# Nanobody substitutions against a DUF4160 domain-containing protein

The target is a DUF4160 domain-containing protein from Cyanobacteriota.

Target sequence: MVKVAAFSVAGLTLSFRSRDHPPPHFHVHKLGWWEIRVFIDATVAENKLSYAYKFPKSLPRNFRGLTSDEERLLLIRVLEYREILLAEWMQKVCPSEDVQ

Starting nanobody (the binder), numbered sequentially along its chain: QVQLVESGGGLVQAGGSLRLSCAASGFTISTRLMRWYRQAPGKEREWVAAIHAGTGRPYYADSVKGRFTISRDNAKNTVYLQMNSLKPEDTAVYYCNVLIVDSDAEIYDYWGQGTQVTVSA

Every structure and binding effect described here is predicted by computation rather than measured.

## CDR1 and CDR2 contacts

Step 1 tests Y59P in the binder's CDR2, and predicted binding weakens relative to the starting design. Y59 packs against target I84, whereas the proline variant has no reliable pose. Proline removes the aromatic ring and constrains the backbone, and either change could be responsible.

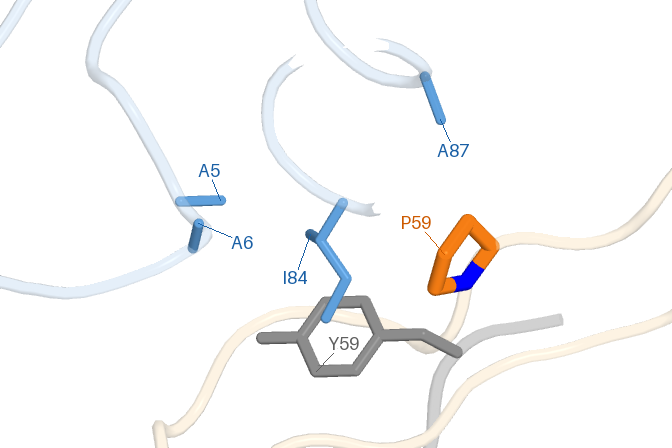
Y59P near target A5, A6, I84 and A87, with the old side chain in gray, the new one in orange and target residues in blue. Dashes in these pictures mark polar contacts in a single prediction; the description keeps to bonds found in a majority of the models.

In step 2, the CDR1 pair R32Y/L33F is predicted to reduce affinity. Binder R32 lies near the like charge of target R77, while L33 packs against target E80, Y81 and I84 and hydrogen-bonds to E80 through its backbone. The variant cannot be placed with confidence, and the effects of the two aromatic rings cannot be separated.

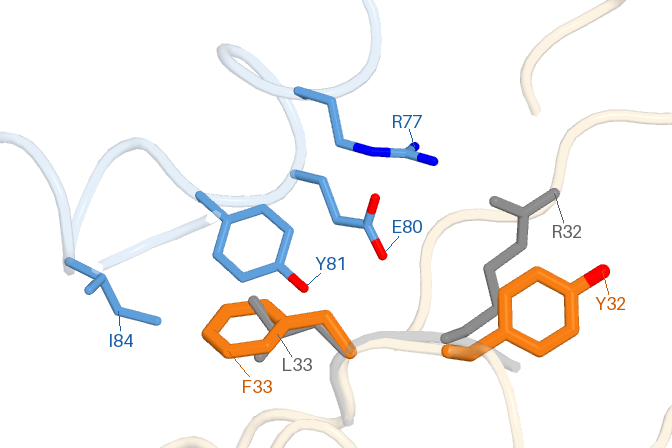
R32Y/L33F overlaid on the starting pose, with target R77, E80, Y81 and I84.

For step 3, H52F/Y59L in CDR2, predicted binding is down. Binder H52 packs against target Y81 and forms a hydrogen bond to it that a phenylalanine side chain cannot make. Leucine at 59 stays hydrophobic but lacks the ring that meets target I84. Either loss may matter, but no dependable pose emerges to distinguish them.

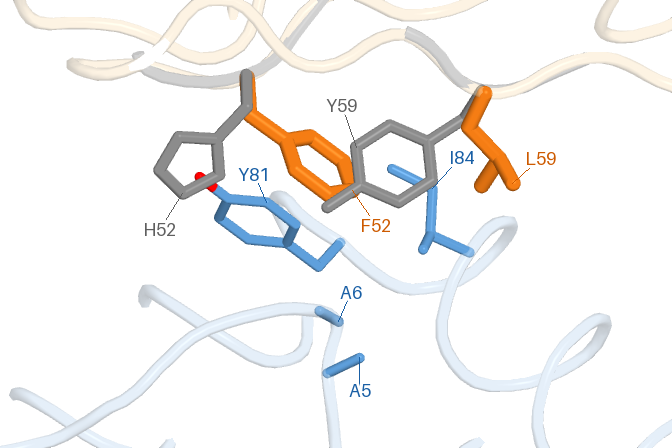
H52F/Y59L overlaid on the starting pose, with target A5, A6, Y81 and I84.

On the prediction for step 4, L33D/Y59T would make binding weaker. Both original residues pack against target I84, and the variant's placement is uncertain. Aspartate may be repelled by target E80, and threonine may be too short to replace the tyrosine.

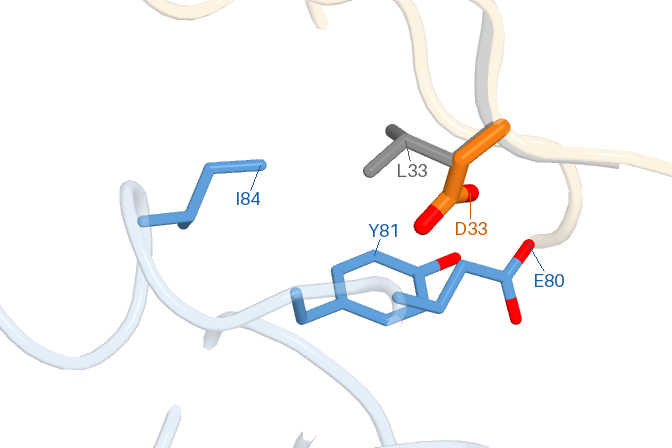
L33D overlaid on the starting pose, with target E80, Y81 and I84.

In step 5, Y59R appears in the model to compromise binding. A flexible, charged side chain replaces the ring on target I84, and no convincing complex results. Every variant that removes Y59 fares worse, which suggests that its broad, flat surface suits this patch.

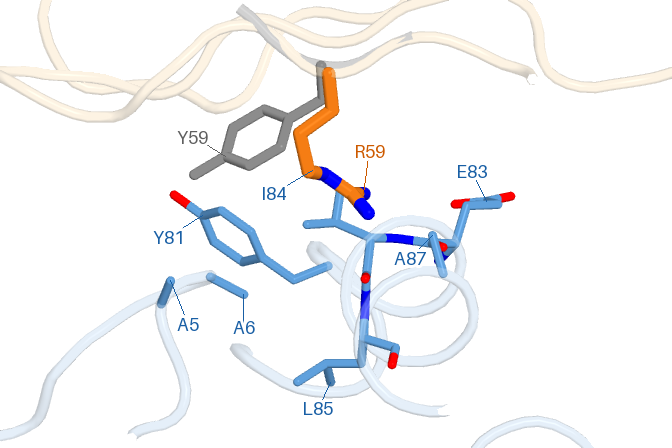
Y59R overlaid on the starting pose, with target residues including Y81, E83, I84 and A87.

Step 6 tests R32Y alone, and its affinity is estimated to be lower than that of the starting design. Removing the positive charge near target R77 might be expected to help, yet the variant has no trustworthy pose. The starting contacts do not explain this result.

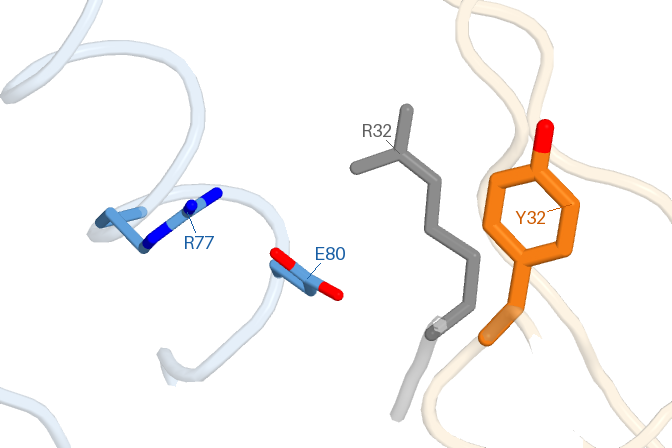
R32Y with target R77 and E80.

## CDR3 and CDR1 along the target helix

Step 7 introduces A105L/I107E in CDR3, and predicted binding is weakened. Binder A105 rests against target R72, and I107 against target L79. The variant's position is unresolved, so crowding by the leucine and a charge beside hydrophobic L79 are only possible causes.

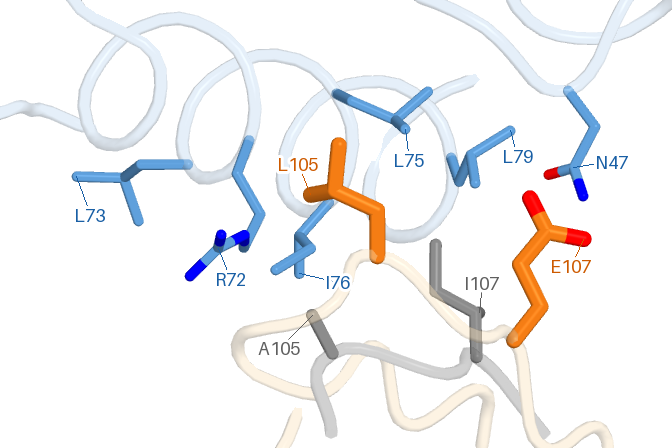
A105L/I107E overlaid on the starting pose, with target residues including N47, R72, L75 and L79.

In step 8, R32N/A105G is computed to be an affinity-reducing change, again without a reliable pose. Glycine removes the methyl group of A105, the residue that meets target R72, and may loosen CDR3. The loss of binder R32 could also account for the outcome, as its replacement alone is unfavorable in step 6.

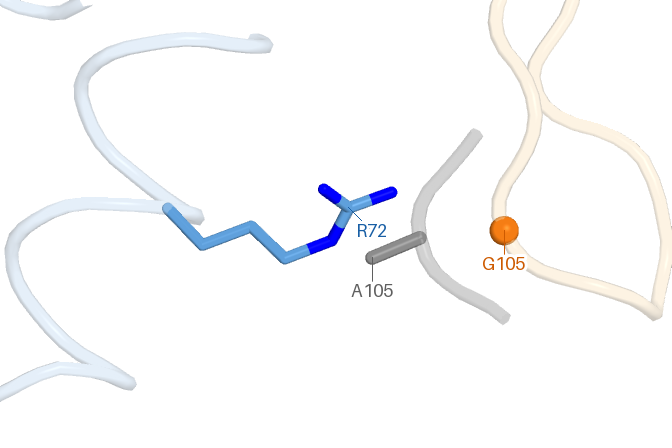
A105G with target R72.

The prediction for step 9, R35T/L99M, is that binding goes down. Binder R35 in CDR1 forms a salt bridge with target E83 and a hydrogen bond to the backbone of target E80, although it also sits near the like charge of target R82. L99 in CDR3 packs against target L79. The variant has no well-defined pose. Losing the salt bridge is a plausible cause, but it is not isolated, and the starting design remains the best so far.

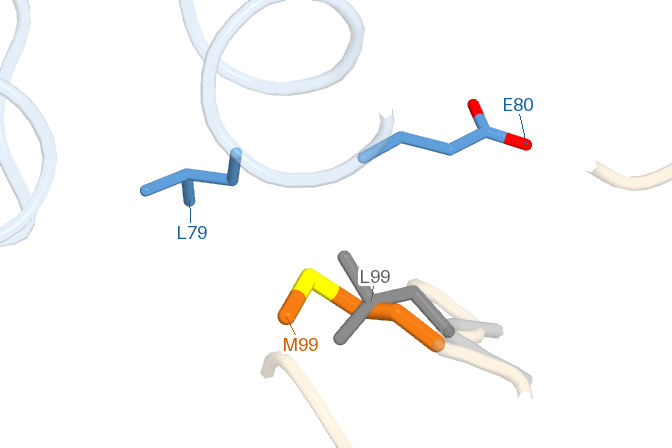
L99M with target L79 and E80.

## Around target E80, Y81 and E83

In step 10, H52N would make binding stronger, according to the prediction. Like histidine, the asparagine packs against target Y81 and hydrogen-bonds to it, and it adds a hydrogen bond to the backbone of target loop residue A6. Elsewhere, binder I107 loses its packing on target L79. A compact amide able to reach the loop backbone seems to suit this site, and H52N is carried forward.

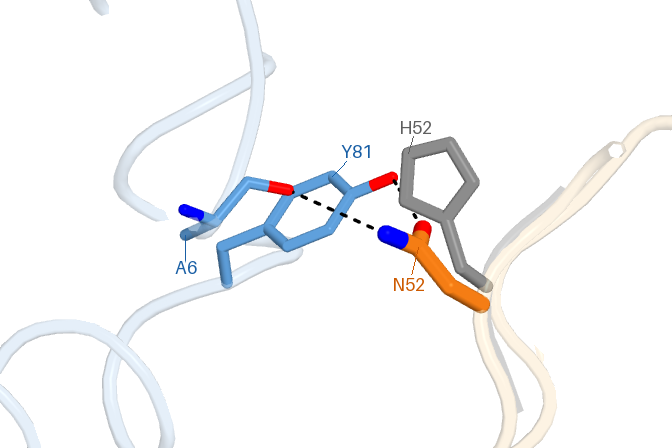
H52N with target A6 and Y81.

In step 11, R35K appears to boost predicted binding further and is retained. Lysine preserves both the salt bridge to target E83 and the hydrogen bond to the backbone of target E80. Its smaller charged group may fit more easily, but the unchanged contacts do not account for the gain.

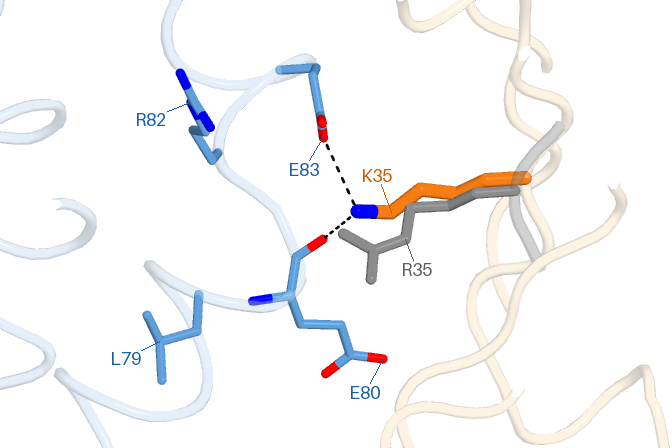
R35K with target L79, E80, R82 and E83.

In step 12, the affinity of the L33N variant is estimated to be higher than that of the best design so far. At this stage, L33 only packs against target E80, Y81 and I84. Asparagine keeps the packing on Y81 and I84 and hydrogen-bonds to the backbone of E80. Its neutral amide can donate such a bond, which the phenylalanine and aspartate side chains tried earlier cannot.

Neighboring contacts also shift. Binder R32 gains a salt bridge with target E80, K35 packs against target E83, and Y59 reaches target A87. Meanwhile, K35 gives up its bond to the E80 backbone, and binder N52 loses its contacts with target Y81. The benefit may therefore come from the rearrangement as a whole. L33N is kept.

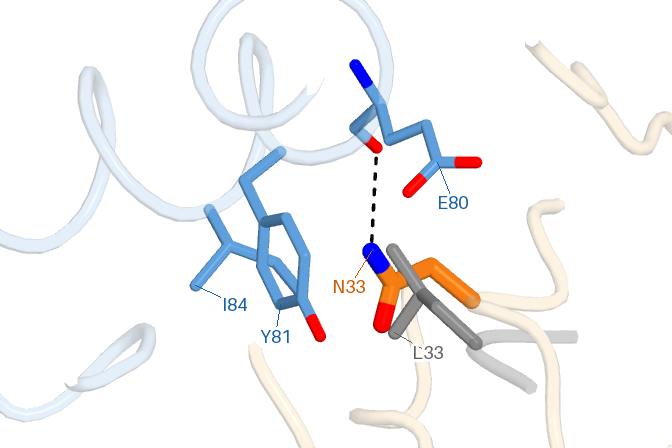
L33N with target E80, Y81 and I84.

## CDR2 and CDR3 on either side of the helical patch

Step 13 makes I51L/D102T, and predicted binding improves relative to the best design so far. Neither residue at CDR2 position 51 touches the target consistently, and both aspartate and threonine at CDR3 position 102 only graze target I76. Binder L99 picks up packing on target L79, while V101 loses a hydrogen bond from its backbone to target E80. An indirect effect on loop shape is possible, but the contacts do not single out either substitution. Both are carried forward.

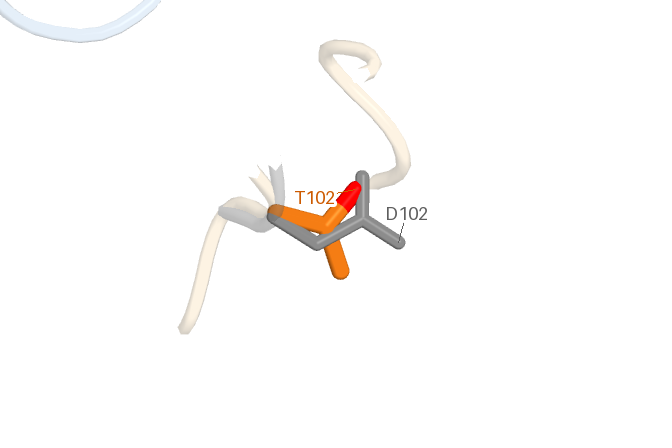
D102T, with no target residue close enough to be drawn.

In step 14, L99F/V101Y in CDR3 is predicted to lower affinity and is not kept. Phenylalanine extends the packing at 99 from target L79 to E80. Tyrosine at 101 keeps the contact with target I76 and adds a hydrogen bond to target R77, but loses the valine's packing on L79 and E80. The larger rings may fit the helix less snugly despite their new contacts, though neither can be blamed alone.

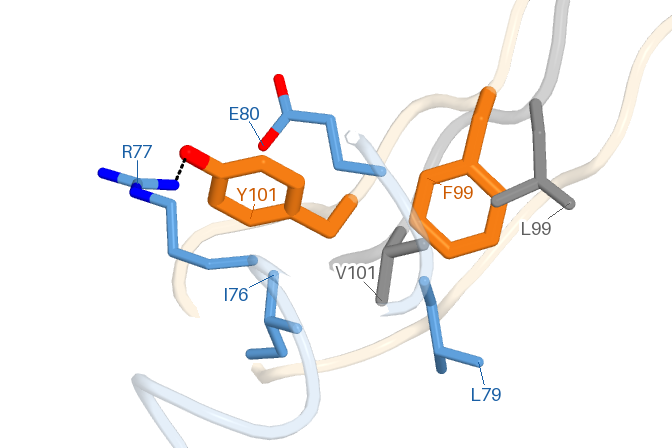
L99F/V101Y with target I76, R77, L79 and E80.

For step 15, A50Q in CDR2, predicted binding is sharply down, and the substitution is dropped. Binder A50 packs directly against target I84, and the glutamine variant cannot be positioned reliably. This hydrophobic spot probably has too little room for a long polar side chain.

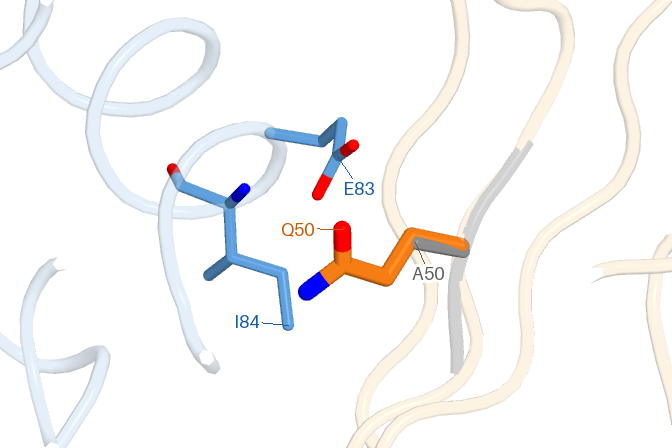
A50Q overlaid on the earlier design's pose, with target E83 and I84.

On the prediction for step 16, L99N would leave binding about the same. The leucine's packing on target L79 fades to a marginal contact, while binder A105 gains packing on target L75. That gain may offset the loss, or position 99 may contribute little. The best design so far retains L99.

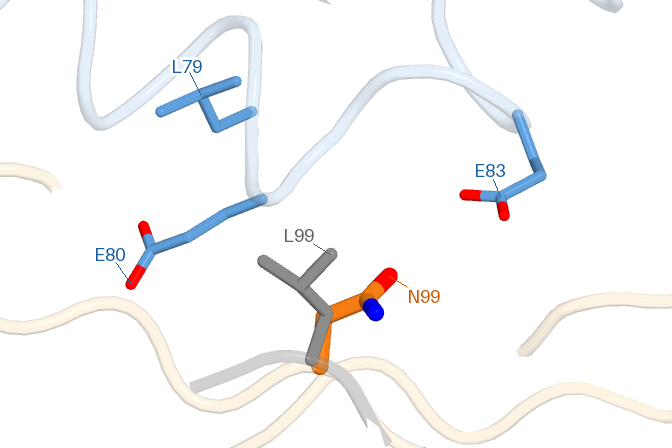
L99N with target L79, E80 and E83.

In step 17, A53Y/I107Q appears in the model to boost binding, and both substitutions are kept. A53 in CDR2 has no consistent target contact, and its tyrosine replacement only brushes target Y81. In CDR3, glutamine takes over the packing that I107 again makes on target L79 and adds a hydrogen bond to target loop residue N47. A neutral amide on a long side chain plausibly serves both partners, unlike the charged glutamate of step 7, but neither is tested alone.

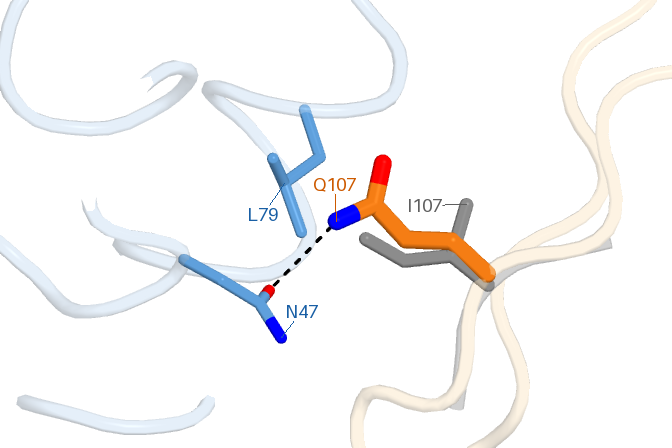
I107Q with target N47 and L79.

## The assembled complex

The best design overall carries L33N/R35K/I51L/H52N/A53Y/D102T/I107Q. Its predicted binding is far better than that of the starting design, and its interface is modelled with confidence.

Final sequence: QVQLVESGGGLVQAGGSLRLSCAASGFTISTRNMKWYRQAPGKEREWVAALNYGTGRPYYADSVKGRFTISRDNAKNTVYLQMNSLKPEDTAVYYCNVLIVTSDAEQYDYWGQGTQVTVSA

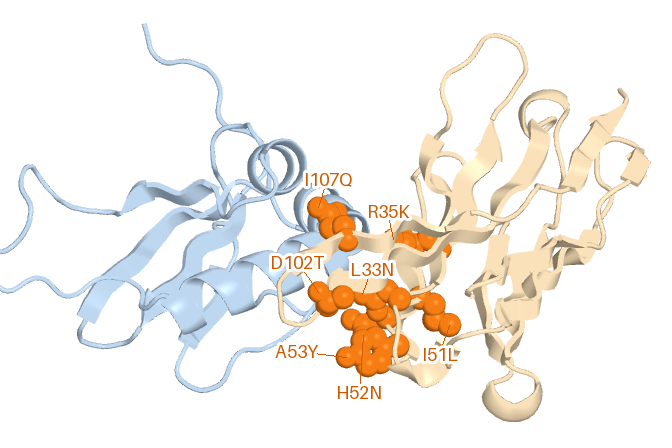
The whole final complex, with the target in pale blue, the binder in pale orange and the side chains that differ from the start as orange spheres.

## What the target wants from a binder

The predictions favor a binder that covers the hydrophobic residues of the target's helical face and pairs with the acidic residues between them. Target I84 is surrounded by binder N33, A50, N52 and Y59, with a small side chain preferred at 50 and tyrosine at 59. Y59 also packs against target A87 and E88 and hydrogen-bonds to E88. Positive charges at binder positions 32 and 35 form salt bridges with target E80 and E83, respectively, and lysine is preferred to arginine at 35. Framework residues Y37 and W47 of the binder, never varied, also meet E83.

Neutral amides suit the polar partners: binder N33 bonds to the backbone of target E80, N52 to the backbone of target A6, and Q107 to target N47, although the evidence for Q107 comes from a paired change. In CDR3, compact V101 covers target I76, L79 and E80, A105 meets target L75, and D104 pairs with target R72. Position 99 tolerates either leucine or asparagine.

The predictions argue against replacing binder Y59 or R32, placing a long polar side chain at 50, or installing aromatic rings at 99 and 101 together. With less certainty, because they appear only in pairs, they also disfavor acidic residues at 33 and 107, phenylalanine at 33 and 52, and loss of the positive charge at 35.